A nanobody against a Deinococcus AIG2-like protein

Let's begin with a lysine. It sits on a helix of our target, a gamma-glutamylcyclotransferase AIG2-like domain-containing protein from Deinococcus, near a patch of hydrophobic residues and glutamates. Every structure and binding effect here is a computational prediction, and nothing is measured.

The target: MMDLPAYVFVYGTLKPGYRNYPVALKAGPHDVVGRATLKGFTMFGLSPEFYPGITEGDGVIEGVVLKYHDMDTALPILDELEELHLDPPGYRRDVLTVHLEDGSLLDCIVYIYIRQSRLQQAGIYSIPTGVWQED

The starting nanobody: QVKLQESGGGLVQPGESLTLSCAVSVRGLSVFVMGWYRQAPGKQREMVASIFSGGTTVYLDSVKGRFTVSRDNTKNTVKLQMNSLKPEDTAIYYCNADLRRGHNFTEYWGQGTQVTVSS

Modelled complex:
Amino acid sequence: MMDLPAYVFVYGTLKPGYRNYPVALKAGPHDVVGRATLKGFTMFGLSPEFYPGITEGDGVIEGVVLKYHDMDTALPILDELEELHLDPPGYRRDVLTVHLEDGSLLDCIVYIYIRQSRLQQAGIYSIPTGVWQED
Amino acid sequence: QVKLQESGGGLVQPGESLTLSCAVSVRGLSVFVMGWYRQAPGKQREMVASIFSGGTTVYLDSVKGRFTVSRDNTKNTVKLQMNSLKPEDTAIYYCNADLRRGHNFTEYWGQGTQVTVSS
């Protein structure tokens, strides 16, 4: 059985202070570890849905690491939020290494966008900074 | 157009049981999580129990084993079975729901129902 990390790297609407962070709170108690970056991905946004996705690429994604006290309880909730169970699925879950601000490395759960039917439609825009912002 | 209607509160003695019920009236939106919060006088509102559309439940530690949350997704109703009630469970209990459209979530609250456990 693979042991999943207690850490999740969030880069979009689930970041503390962002619109869906209240859902991350309902998934269970957690610590905000801090800001981090994920290399090797590129970010885009979806219009008019107003949320981001990332796919493999040459960019750097800025996000925040959350440490859930009970990831076994939180994980199915996060998976449901990210629509892993739908057809077509929204995101896939990976375990990837992120770089914390202090330079240390941490393996985190990361949700990678995979809904191909949506990517073939209008309203995909590049976010070359790799930083999701909600104005 | 979203309405949450609680029922089932009341006055009971310690050790007795109550069932709270809440119906979520909604059109065009799915109900991601439903649950119950409570607030005693002079205290902050706290989550008691939640149940997500996939069936996962989250409970306040002090109610685990005594309270059971369940939901009926076809009727968008949530129930809280409260067994072995204690005076410390006395509070206004609020139905709470997060409705979703894609990755947009909106939180809704009921008006509350009083539960009083005599001391």
């Amino acid at each position: 059985m693979m042991d999943l990390p207690a850490y999740v790297f969030v880069y979009g609407t689930l970041k503390p202070g962002y619109r869906n962070y209240p859902v991350a709170l309902k998934a269970g108690p957690h610590d905000v570890v801090g800001r981090a970056t994920l290399k090797g991905f590129t970010m885009f946004g979806l219009s008019p849905e107003f949320y981001p996705g990332i796919t493999e690429g040459d960019g750097v994604i800025e996000g925040v690491v959350l440490k859930y006290h009970d990831m076994d309880t939180a994980l199915p909730i996060l998976d449901e939020l990210e629509e892993l169970h739908l057809d077509p699925p929204g995101y896939r879950r990976d375990v990837l290494t992120v770089h914390l601000e202090d330079g240390s490395l941490l393996d985190c759960i990361v949700y990678i966008y995979i809904r191909q039917s949506r990517l073939q439609q209008a309203g995909i825009y590049s976010i070359p900074t790799g930083v999701w912002q909600e104005d | 157009q979203v309405k949450l209607q609680e029922s089932g509160g009341g006055l009971v003695q310690p050790g007795e049981s109550l069932t709270l019920s809440c119906a979520v009236s909604v059109r065009g939106l799915s109900v991601f999580v439903m649950g119950w919060y409570r607030q005693a006088p002079g205290k902050q509102r706290e989550m008691v129990a939640s149940i997500f559309s996939g069936g996962t439940t989250v409970y306040l530690d002090s109610v685990k084993g005594r309270f059971t949350v369940s939901r009926d997704n076809t009727k968008n109703t949530v129930k809280l079975q409260m067994n072995s009630l204690k005076p410390e469970d006395t509070a206004i209990y609020y139905c709470n729901a997060d409705l979703r459209r894609g990755h947009n979530f909106t939180e809704y609250w009921g008006q509350g129902t009083q539960v009083t456990v005599s001391s």

Numbering is sequential along each chain, with no antibody scheme. The lysine is target K26. The binder's CDR1 and CDR2 lie against the site's helices, while CDR3 also reaches its loops and strands.

We start with S53->A + T56->L in CDR2, where serine hydrogen-bonds to target E80 and threonine rests on I77. This mutant is expected to weaken the complex. Leucine still meets I77, but alanine has no hydroxyl for E80, which may contribute to the loss.

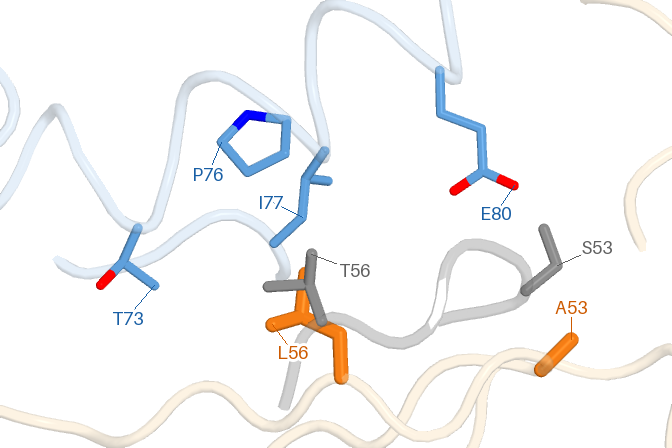
S53->A + T56->L near target I77 and E80, with old side chains gray, new ones orange and target residues blue. Throughout, dashed lines are the polar contacts of just the one model drawn; only those that persist from model to model count as bonds in the text.

Next is V33->T + G54->Y + N96->D + D98->P. Valine grazes target K26, the glycine backbone bonds to E80, and N96 and D98 hold K26 by a hydrogen bond and a salt bridge. With these changes, predicted affinity falls sharply. No reliable pose emerges, though crowding at 54 and the lost aspartate at 98 are plausible causes.

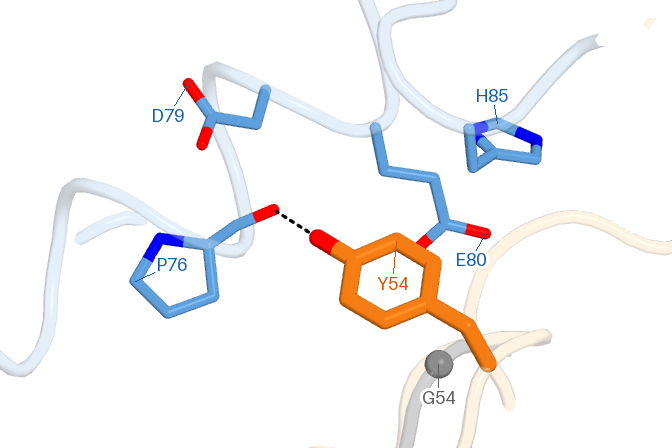
G54->Y near target P76, D79 and E80.

F105->Y changes a CDR3 ring lying against target N20, V23 and L81. The result is a predicted affinity loss. Tyrosine keeps those neighbors, but binder R100 loses its bond to the L81 backbone. Perhaps the hydroxyl fits poorly in this largely hydrophobic spot.

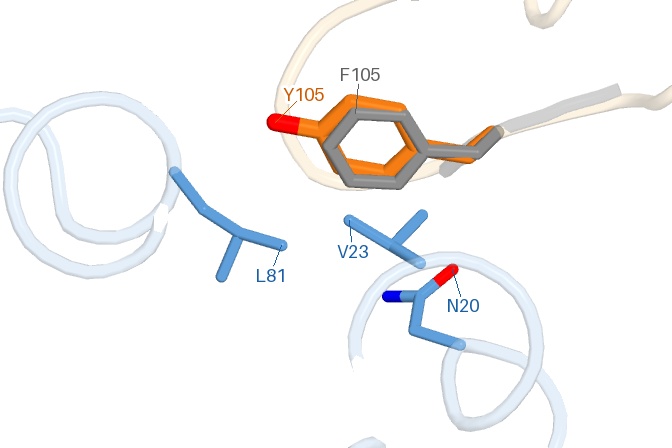
F105->Y beside target N20, V23 and L81.

Now take V33->T + F52->M. Valine only brushes target K26, while phenylalanine leans on K26 and I77. We expect a much weaker complex. The model cannot place the binder with confidence. Flexible methionine may be a poor substitute for the ring, but V33->T could also be responsible.

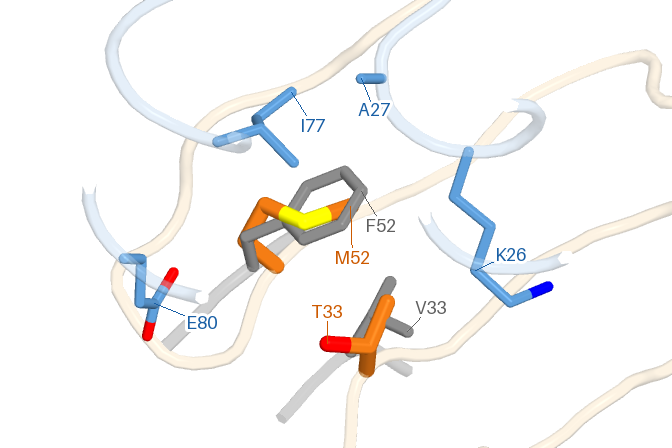
V33->T + F52->M near target K26, A27 and I77.

In S53->R + H103->G, the serine is target E80's partner, and the CDR3 histidine sits against Y51 and Y91, bonding to E82 and, through its backbone, N20. Put these in and predicted affinity drops steeply. With no dependable pose, we can only suspect excess bulk at 53 and a gap at 103.

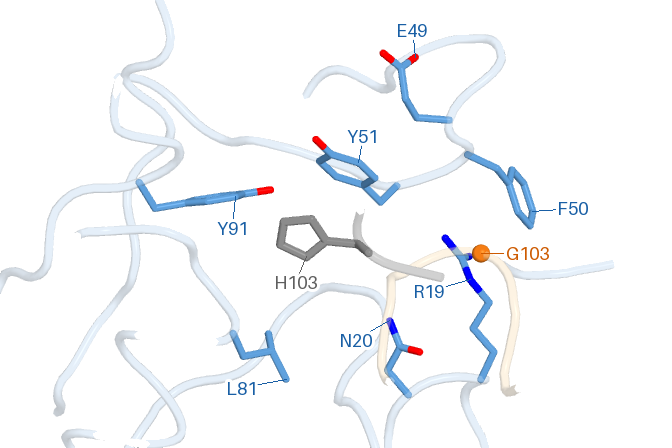
H103->G, laid onto the earlier design's pose, near target N20, Y51 and Y91.

Consider F52->N + T56->G + N96->W + F105->H. Between them, the old residues touch target K26, I77, N20, V23 and L81. The prediction is a large loss, with no trustworthy pose. Replacing both phenylalanines with polar residues probably sacrifices hydrophobic contact, though no change is isolated.

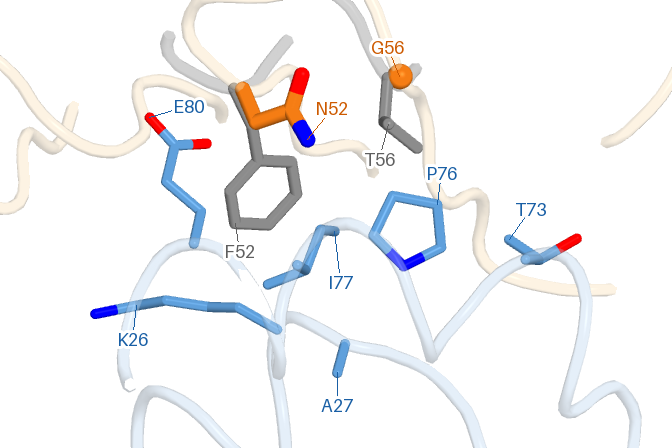
F52->N + T56->G near target K26 and I77.

H103->R + N104->I replaces the histidine by target Y51, Y91 and E82, and an asparagine bonded to R19. This should leave predicted binding about unchanged. Arginine keeps N20 and Y51 and forms a salt bridge with E82, while isoleucine finds no steady partner. Gains and losses may cancel. The starting sequence remains the best design so far.

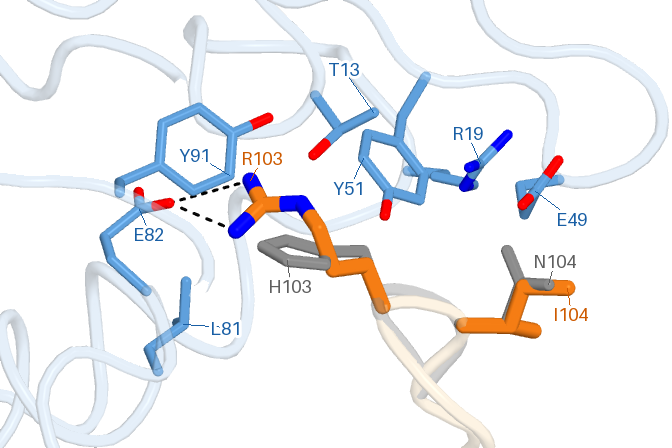
H103->R + N104->I near target R19, Y51 and E82.

S53->T + F105->I alters the hydrogen bond to target E80 and the ring on N20, V23 and L81. Here predicted affinity rises, and we carry both changes forward. Threonine lets go of E80, so that bond is not indispensable, and isoleucine settles on P22 and V23. Binder M47 and S50 pick up target L25 and K26 respectively, while F32 and T56 lose contacts. The gain may reflect this shifted fit.

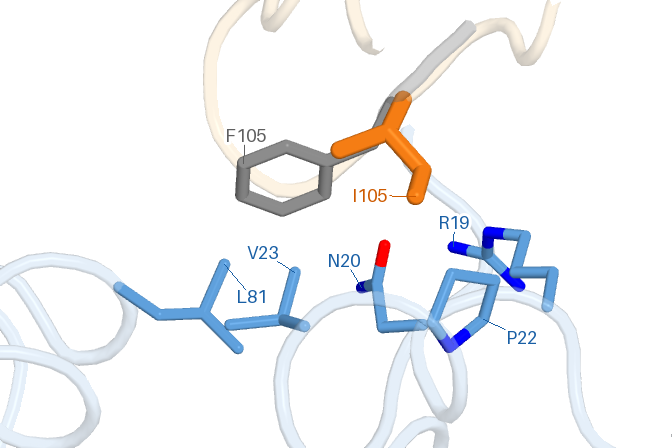
F105->I near target P22, V23 and L81.

Onto that we add S30->P + T53->S + T57->A + H103->Y. Only the histidine has steady partners, target N20, Y51, L81, E82 and Y91. We get a predicted gain, making this the best design so far. Serine recovers E80, tyrosine extends to E83, and binder F32 lies against V23, E80 and L81. Alanine skims T73, and proline makes no lasting contact. No single change can take the credit.

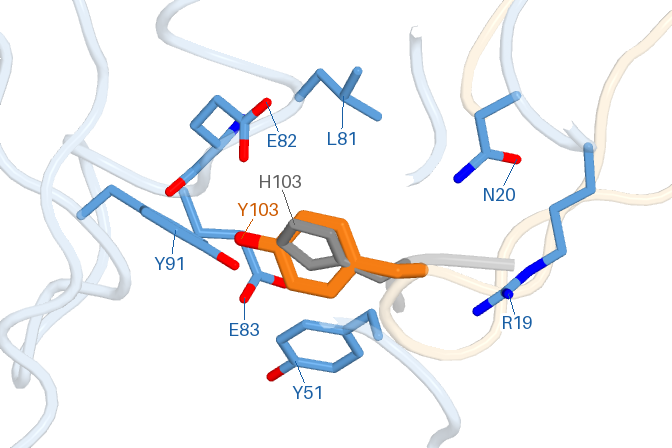
H103->Y among target N20, Y51, E82, E83 and Y91.

I105->F comes next, where isoleucine now only grazes target N20, V23 and L81. It is expected to strengthen the complex, and we keep it. The restored ring sits against N20 and V23, and binder R100 and Y103 both add contact with E83. In this setting, phenylalanine probably fills the space better.

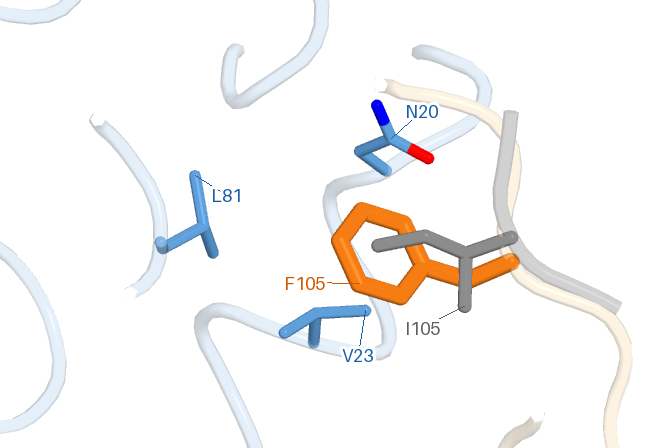
I105->F beside target N20, V23 and L81.

Look at N96->R + R100->Y in CDR3. Asparagine bonds to target K26, and arginine bonds to the E80 and L81 backbone while pairing with E83. With this pair, predicted affinity plunges. No convincing pose is found, but a positive charge added near K26 and one removed near E83 could both hurt.

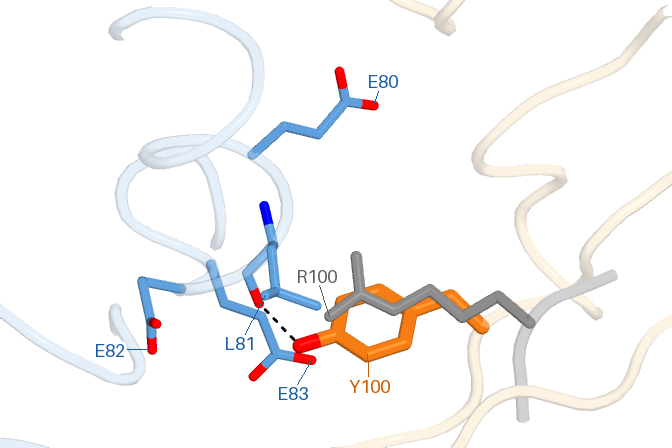
R100->Y near target E80, L81 and E83.

Y103->G changes the ring lying among target Y51, L81, E82, E83 and Y91. That gives a predicted loss. Only the backbone bond to N20 survives, suggesting that the side chain's contacts matter.

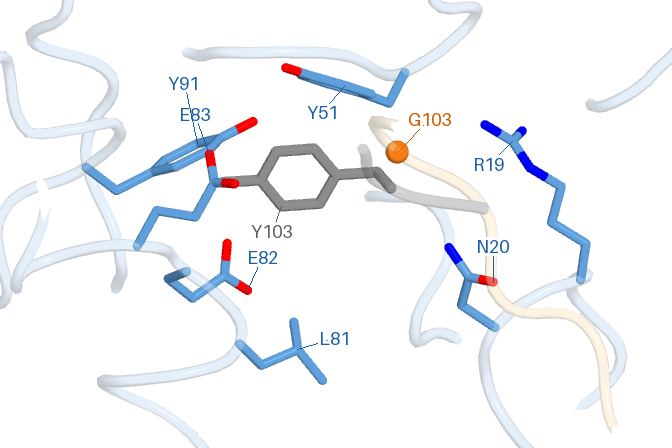
Y103->G near target N20, Y51, E82 and Y91.

R100->E swaps the arginine that grips the target's E80 and L81 backbone and E83. The complex is expected to be far weaker. Glutamate puts a negative charge beside E83 and cannot donate those hydrogen bonds. Binder Y103 also slides from N20, Y51 and L81 toward P48 and E49, so repulsion may be displacing the loop.

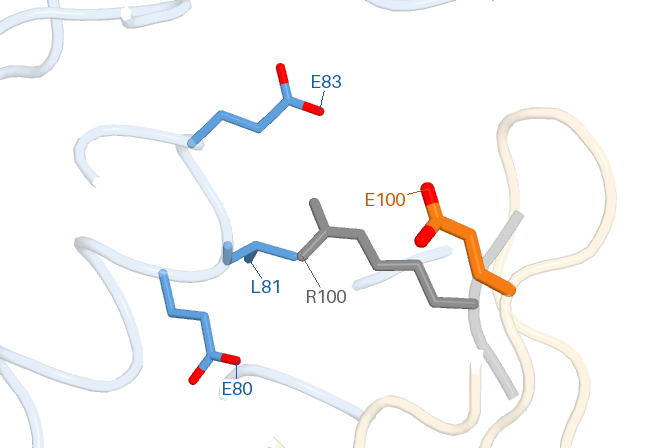
R100->E near target E80, L81 and E83.

Then we have N96->F + D98->N + Y103->F + E107->Y. Positions 96, 98 and 107 all hold target K26, and the tyrosine bonds to E82 and E83. When these go in, predicted affinity falls heavily. The pose is too uncertain to read, but stripping the lysine of its salt bridges and hydrogen bond is a likely cause.

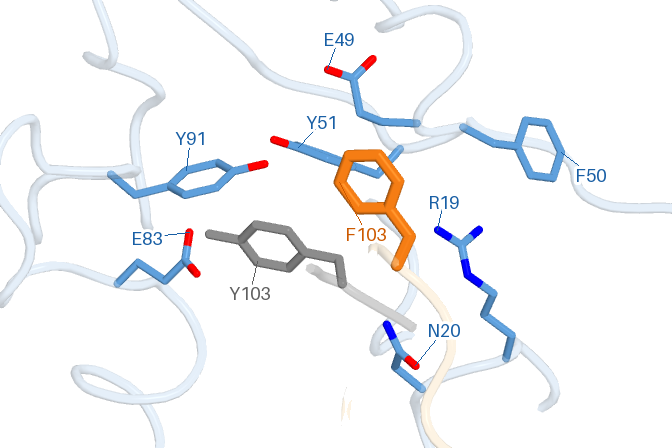
Y103->F, laid onto the earlier design's pose, near target Y51, E83 and Y91.

Y103->H returns histidine to the spot where tyrosine spans target Y51, Y91, E82 and E83. Predicted affinity is about level, and tyrosine stays. Histidine keeps just N20 and Y51, while binder F105 gains L81. Tyrosine's extra contacts apparently add little, so it is unlikely to explain the earlier gain alone.

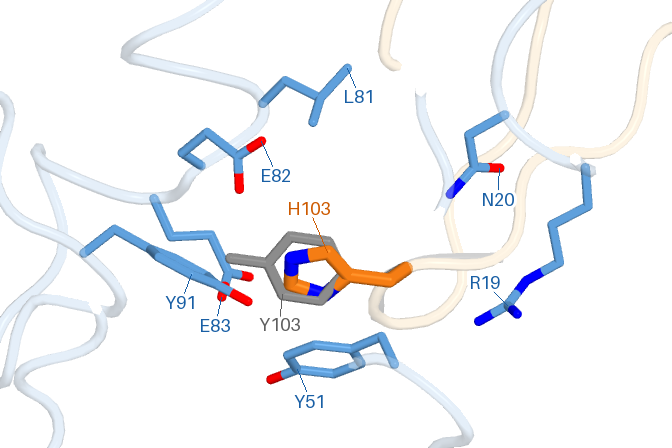
Y103->H near target N20, Y51 and Y91.

Now S53->Y + T56->S + A57->G + F105->I. Serine bonds to target E80, threonine rests on T73 and I77, alanine skims T73, and phenylalanine meets N20 and V23. We expect a far weaker complex. Tyrosine hardly reaches E80, the new serine keeps only I77, isoleucine sits loosely, and binder Y103 loses its bond to E83. New contacts elsewhere with K26 and V23 seemingly fail to compensate.

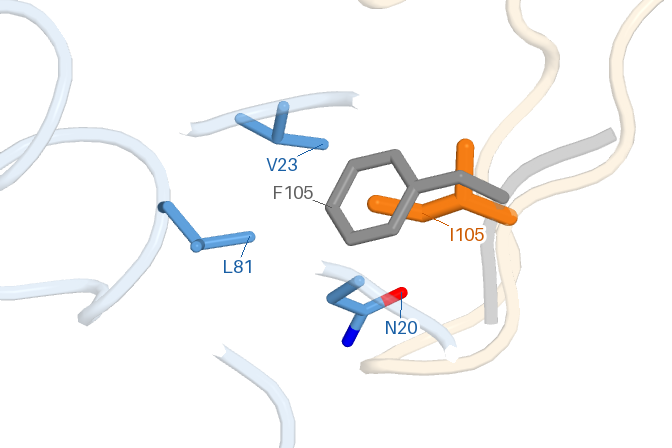
F105->I beside target N20, V23 and L81.

The overall best is the mutant made with I105->F. Its net changes are S30->P + T57->A + H103->Y, its modelled interface is confident, and it is predicted to bind far better than the start.

Its sequence: QVKLQESGGGLVQPGESLTLSCAVSVRGLPVFVMGWYRQAPGKQREMVASIFSGGTAVYLDSVKGRFTVSRDNTKNTVKLQMNSLKPEDTAIYYCNADLRRGYNFTEYWGQGTQVTVSS

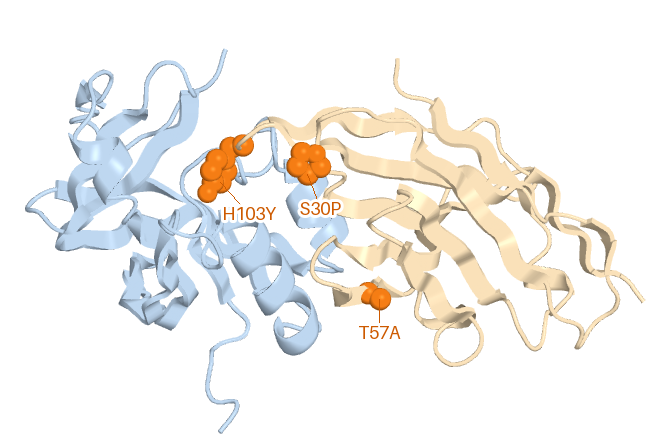
The final complex, target pale blue and binder pale orange, with side chains that differ from the start as orange spheres.

So what does this target want? The predictions favor arginine at binder position 100, facing target E83 and the backbone of E80 and L81. They favor keeping binder N96, D98 and E107 around target K26, although these were only changed in groups. The helices' hydrophobic surface suits phenylalanine at binder 32, 52 and 105, with direct evidence only for 105. Position 103 wants a substantial side chain against target Y51, with tyrosine and histidine about equal. Near target E80, the predictions favor small residues, binder S53 and G54. They argue against a negative charge at 100, glycine at 103, tyrosine at 105 and, less certainly, bulky side chains at 53, 54 or 96.